Scientist: The target is a DUF1902 domain-containing protein from Desulfurobacteriaceae.

Target sequence: MNRVELYAKDGTLIAGWDVDREVCNEFSSLTNEEIVFEVVNLLIINLKEETGMDFTPNIIISELSRVIVCGREIELEGGNPAH

Starting minibinder: PSARARRLYERYGNGDPNSGKQGPRLTRAMLEAARTEEEREVVREIRGLLSSLAEVPIEDVYRAAKARIERSPDFARLLPPLEAIIRFLRRLMQ

Predicted structure:
């Protein structure tokens, strides 16, 4: 359960990593919107490292269907969470 | 990226890229599909191909990665996660 996972709109797992309990505790105090923002920013860092390319949070959020963070599942409807 | 994301990434983002156990990984599903050291080496080669996406068209990267997997039926488990990564990246880059 100490995991972060991001799923594409087609339902496939496209990114993920294992985290420690301290990170999960930090996420437990955040709202769903804050969690999505942080997880998407982590993917942006990974995409830069893995592909050399820069992406914006809005582009990435628009292509995700859900994230699972330490057992907490957050559904995304293909766009930014309401502001 | 946010300062919090950078701090969190430094905290748990550094790991063996072939293990799948630490750090954010675009290739997580590929790493989880790899069962042998040979398969993990193929995943490392594919990560190298992905690292060229800023300079090499994605279809050429995909073609090379697919060809590497198809050199042996032993690597077949790696193809579905490669396909998923490429589909996702195509959509991000449009």
């Amino acid at each position: 359960m100490n995991r972060v996972e991001l799923y594409a709109k087609d339902g496939t797992l496209i990114a993920g990593w294992d985290v420690d309990r301290e990170v999960c505790n930090e996420f437990s105090s955040l709202t769903n919107e804050e969690i999505v923002f942080e997880v998407v920013n982590l993917l942006i860092i990974n995409l830069k490292e893995e592909t050399g390319m820069d992406f914006t949070p809005n582009i990435i959020i628009s292509e995700l269907s859900r994230v699972i963070v330490c057992g907490r599942e957050i559904e995304l409807e293909g766009g930014n969470p309401a502001h | 990226p946010s300062a919090r994301a950078r701090r969190l990434y430094e905290r748990y983002g550094n790991g063996d890229p072939n293990s799948g156990k630490q750090g954010p990984r675009l290739t997580r599903a590929m790493l989880e599909a790899a069962r042998t050291e040979e398969e993990r080496e193929v995943v490392r080669e594919i990560r190298g191909l992905l690292s060229s996406l800023a300079e090499v068209p994605i279809e050429d990267v995909y073609r090379a990665a697919k060809a590497r997997i198809e050199r042996s039926p032993d690597f077949a488990r790696l193809l579905p996660p490669l396909e998923a990564i490429i589909r996702f990246l195509r959509r991000l880059m449009q």

Colleague: All structures and binding changes here are computed predictions, not observations.

Scientist: Is a binder variant with Pro24→Lys and Arg25→Lys worth synthesizing for tighter binding?

Colleague: No, it is predicted to bind far worse. Loop residue Pro24 lay against target Trp17 and hydrogen-bonded through its backbone to target Asn46, while Arg25 paired backbones with target Gly16. Neither lysine holds a steady contact, and the binder shifts. The starting design remains the running best.

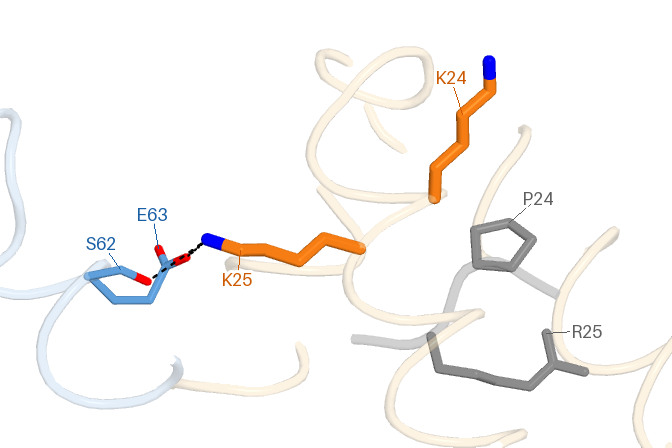
Pro24→Lys and Arg25→Lys with target Ser62 and Glu63, old side chains gray, new ones orange and target residues blue. In every panel, a dashed line is a polar contact in that particular model; only those that persist from model to model count as bonds in the text.

Scientist: How do you rate Ala5→Leu with Met93→Gln?

Colleague: Beneficial, by prediction, so this becomes the running best. In helix 1, Leu5 rests on target Glu38, replacing alanine's backbone bond there and its packing on target Asn41 and Leu42. In helix 5, Gln93 keeps target Met53 but loses Phe55. Binder Gln22 and Gly23 gain backbone bonds to target Asn46, which may help, though neither substitution can be credited alone.

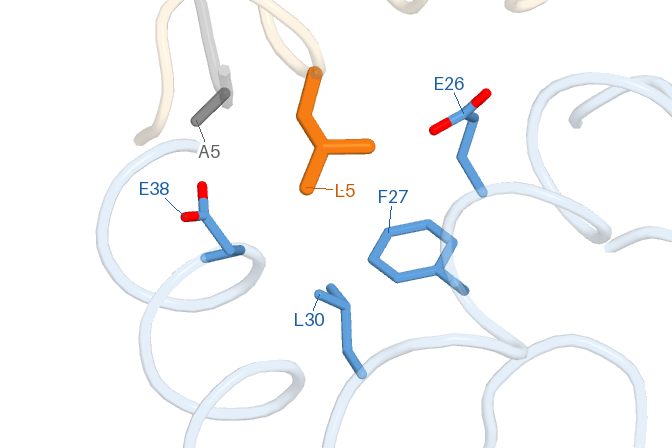
Ala5→Leu with target Glu26, Phe27 and Glu38.

Scientist: Do Gln22→Ile and Ala29→Ser hurt binding?

Colleague: Yes, predicted binding is weaker. Gln22's backbone bond to target Asn46 disappears, as does its neighbor's, and Ile22 only grazes target Trp17. Position 29 hardly reaches target Leu13 either way, so I suspect a disturbed loop.

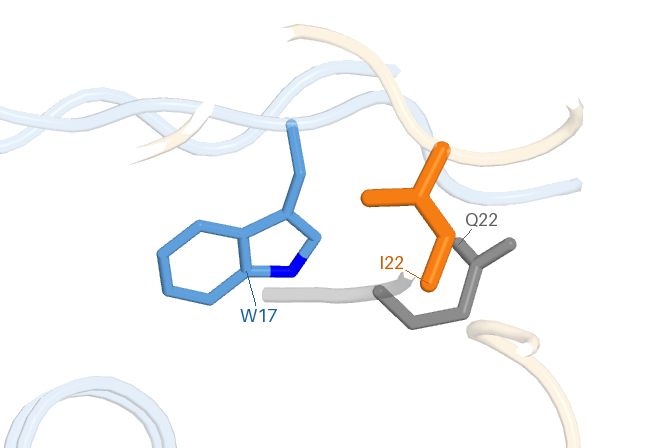
Gln22→Ile with target Trp17.

Scientist: Would you keep or drop Glu32→Met with Ser51→Gly?

Colleague: Drop it; predicted binding suffers. In helix 2, methionine cannot replace Glu32's salt bridge to target Arg3. Gly51 preserves serine's backbone bond to target Glu50, though glycine may loosen helix 3.

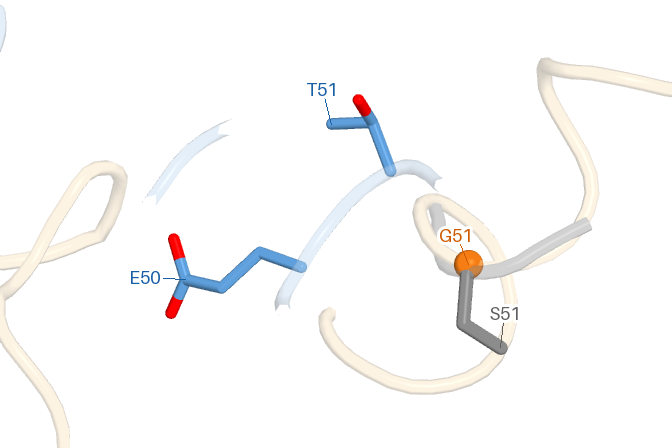
Ser51→Gly with target Glu50 and Thr51.

Scientist: Is Leu8→Arg with Leu26→Arg worth making?

Colleague: No, it is predicted to bind worse. Position 8 trades packing on target Glu26 for a salt bridge with target Glu38. Arg26 still touches target Leu47 but loses leucine's contact with Ile14 and backbone bond to Glu50. A charge plausibly suits that greasy patch poorly.

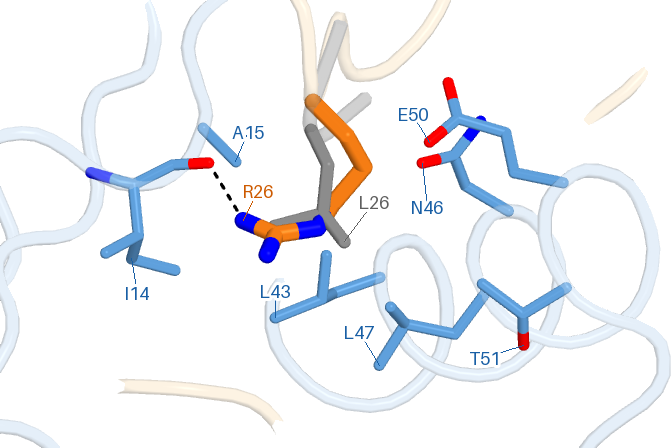
Leu26→Arg with target Ile14, Leu47 and Glu50.

Scientist: What's your rating of Tyr12→Lys with Ser51→Asn?

Colleague: Harmful, going by the prediction. Tyr12 only brushed target Asp20 and Val23, and lysine finds no stable partner. Asn51 retains the backbone bond to target Glu50. These contacts explain little, although binder Gly23 and Leu26 lose backbone bonds to the target.

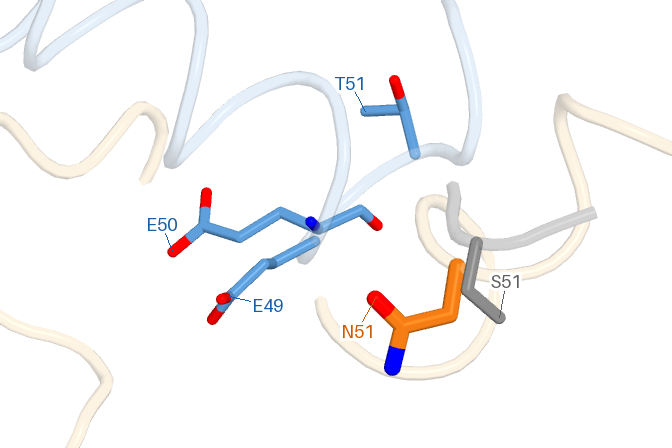
Ser51→Asn with target Glu49, Glu50 and Thr51.

Scientist: Does Leu53→His with Ala84→Ser weaken binding?

Colleague: Yes, severely in the prediction, which cannot place the binder reliably. Leu53 sat on target Thr51 and Met53, and Ala84 on target Thr12. Both substitutions add polarity where nonpolar packing may be needed.

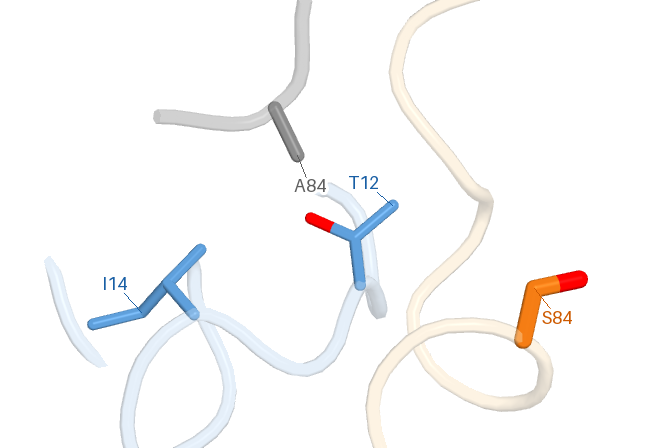
Ala84→Ser with target Thr12 and Ile14, overlaid on the earlier design's pose.

Scientist: Keep or drop Pro1→Asn with Arg91→Tyr?

Colleague: Drop it; modelled binding falls sharply. Asn1 loses proline's faint contact with target Ile45. Tyr91 escapes the like charge of target Lys9 and still lies against Glu63, but forfeits arginine's salt bridge to it, perhaps the costlier change.

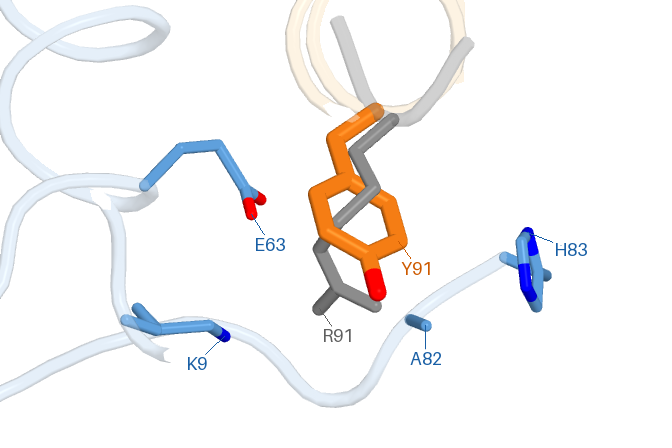
Arg91→Tyr with target Lys9 and Glu63.

Scientist: Should I synthesize Tyr12→Asn with Leu26→Ile?

Colleague: Yes, predicted binding improves, making this the running best. Asn12 merely skims target Asp20. Ile26 keeps target Ile14 and Leu47, adds packing on Glu50, and moves its backbone bond from Glu50 to Asn46. The branched hydrophobe may fit better, though its effect isn't isolated.

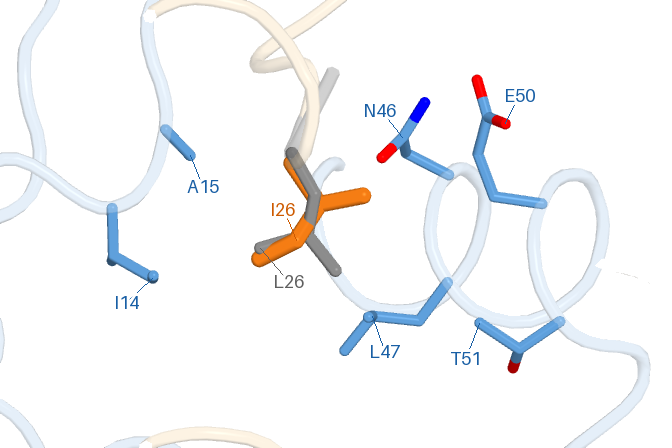
Leu26→Ile with target Ile14, Asn46, Leu47 and Glu50.

Scientist: How would you rate Asn12→Tyr with Pro24→Phe?

Colleague: Beneficial in the prediction, and it becomes the running best. The restored Tyr12 makes a backbone hydrogen bond to target Trp17, where asparagine hardly engaged. Phe24 retains proline's contacts with target Trp17, Leu42 and Leu43, gives up Leu6, and adds packing and a backbone bond at Asn46. An aromatic ring plausibly fills this hydrophobic site between strand and helix better.

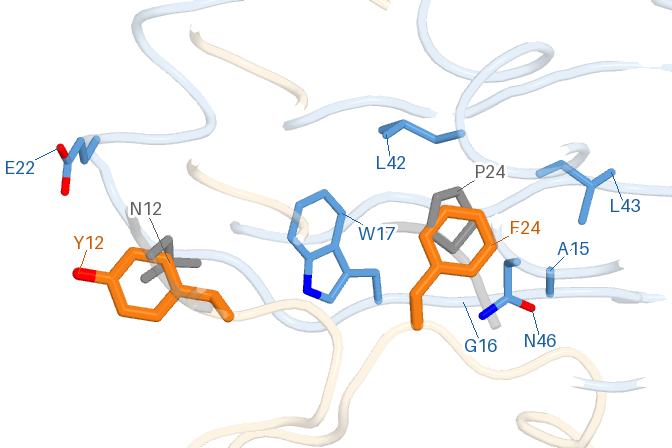
Pro24→Phe and Asn12→Tyr with target Trp17, Leu42, Leu43 and Asn46.

Scientist: Do Arg4→Gln and Leu5→Ser hurt?

Colleague: Yes, predicted binding drops steeply. Arg4's salt bridge to target Glu26 goes, as does Leu5's packing on target Phe27 and Leu42. Both replacements contact target Glu38, serine by a hydrogen bond, which apparently cannot repay the lost charge pairing and burial.

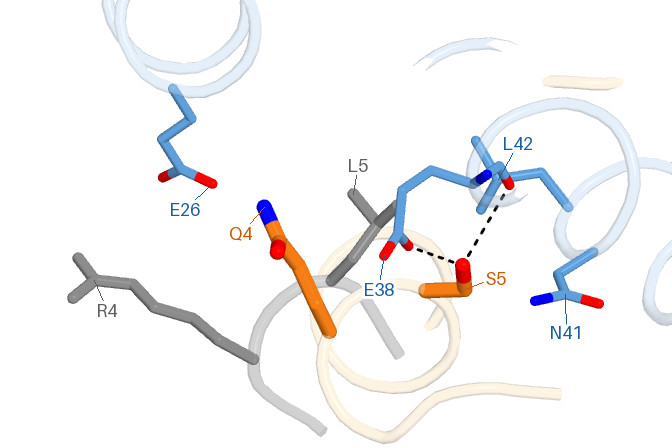
Arg4→Gln and Leu5→Ser with target Glu26, Glu38 and Leu42.

Scientist: Would you keep Ser51→Thr with Ala54→Tyr?

Colleague: No, binding is expected to suffer greatly. Both positions retain their backbone bonds, to target Glu50 and Thr51 respectively, and Tyr54 meets target Gly52 as alanine did. These contacts don't explain the drop. Elsewhere, binder Tyr9 and Tyr12 lose hydrogen bonds to the target.

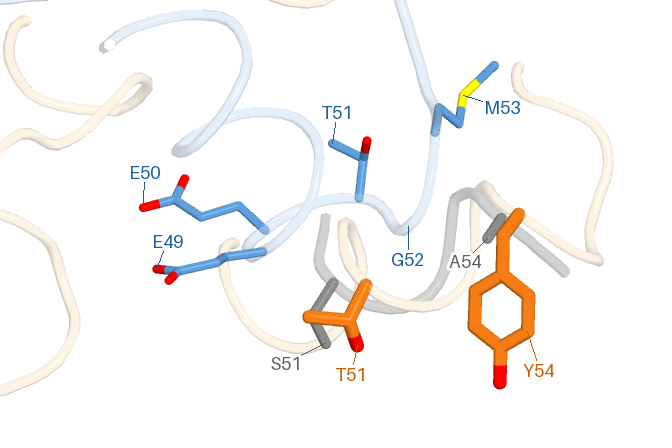
Ser51→Thr and Ala54→Tyr with target Glu50, Thr51 and Gly52.

Scientist: Is Phe24→Leu with Arg25→Lys worth synthesizing?

Colleague: No, its modelled binding is weaker. Lys25 maintains arginine's backbone pairing with target Gly16. Leu24 reaches target Leu6, Ala15 and Gly16 but stops packing against Asn46. The ring's shape may matter more than breadth of contact, though the lysine could contribute.

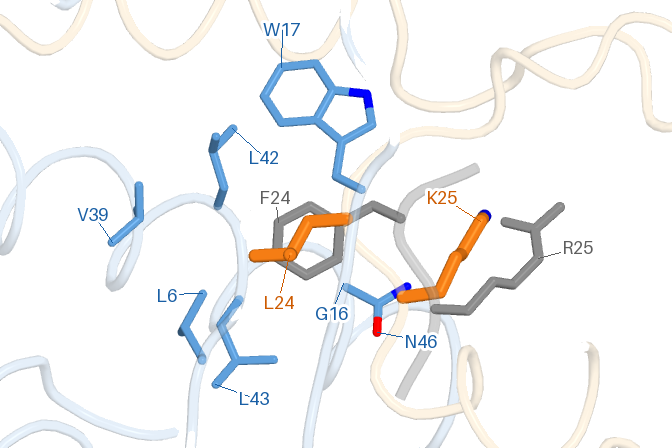
Phe24→Leu and Arg25→Lys with target Leu6, Gly16, Trp17 and Asn46.

Scientist: How do Tyr9→Trp and Phe88→Gly rate?

Colleague: Very harmful, by prediction. Trp9 still touches target Leu42 and Ile45 but loses tyrosine's packing on Trp17 and hydrogen bonds to Asn46 and Glu49. Phe88 covered target Ile14, Glu63 and Leu64; glycine, lacking a side chain, probably leaves a cavity.

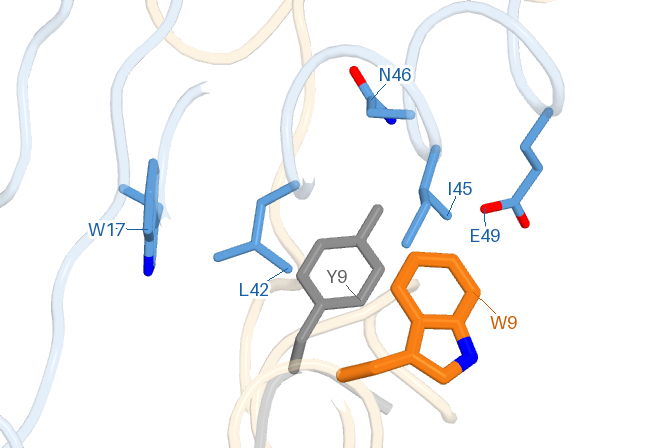
Tyr9→Trp with target Trp17, Leu42, Ile45, Asn46 and Glu49.

Scientist: Does Lys21→His with Gln93→Leu hurt binding?

Colleague: Yes, according to the prediction. Lys21 lay along target Asp18 and hydrogen-bonded to target Val19's backbone; the shorter histidine scarcely reaches that acidic stretch. Leu93 adds target Phe55 to the existing Met53 contact, yet the pair still fares worse.

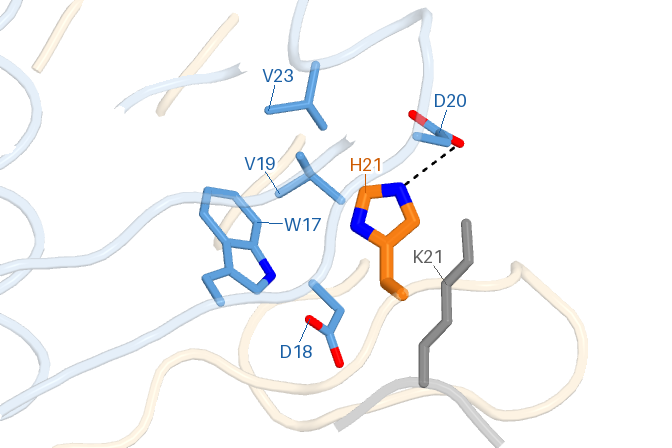
Lys21→His with target Asp18, Val19 and Asp20.

Scientist: Keep or drop Tyr9→Gly with Leu92→Ala?

Colleague: Drop it; computed binding is far weaker. Gly9 loses tyrosine's hydrogen bonds and nearly all its packing. Ala92 keeps target Phe55 but misses Ile59, Ile60 and Glu63, which leucine reached. Both probably leave hydrophobic surface uncovered.

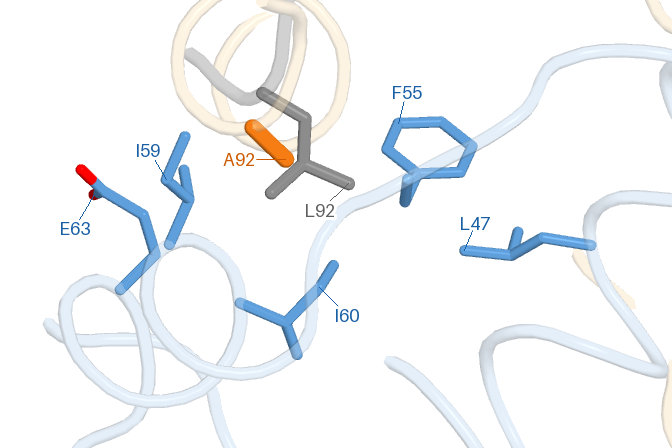
Leu92→Ala with target Phe55, Ile59, Ile60 and Glu63.

Scientist: Which design is best overall?

Colleague: The one carrying Ala5→Leu, Pro24→Phe, Leu26→Ile and Met93→Gln. It has a confidently modelled interface and is predicted to bind far better than the start.

Final sequence: PSARLRRLYERYGNGDPNSGKQGFRITRAMLEAARTEEEREVVREIRGLLSSLAEVPIEDVYRAAKARIERSPDFARLLPPLEAIIRFLRRLQQ

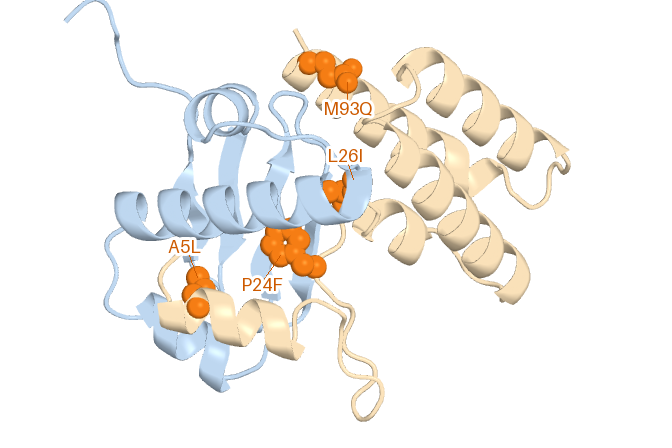
The final complex, target pale blue and binder pale orange, with side chains that differ from the start as orange spheres.

Scientist: What does this target want from a binder?

Colleague: The predictions favor hydrophobic coverage bordered by polar partners, although paired substitutions leave individual contributions uncertain. Around target Trp17, Leu42 and Asn46, they favor an aromatic binder Phe24 and a Tyr9 that both packs and hydrogen-bonds. Binder Leu5, Ile26 and Leu53 supply aliphatic packing on target Phe27, Leu47 and Met53 respectively. Bulky Phe88 and Leu92 cover the patch around target Ile14, Phe55 and Ile60. At the edges, binder Arg4 and Arg91 pair with target Glu26 and Glu63, and Lys21 reaches target Val19's backbone.

The predictions argue against shrinking the hydrophobic anchors, making them polar or charged, or removing those salt bridges. Binder Ser51 and Arg25 bond through their backbones, yet every variant replacing either is predicted to bind worse, so both are safest retained.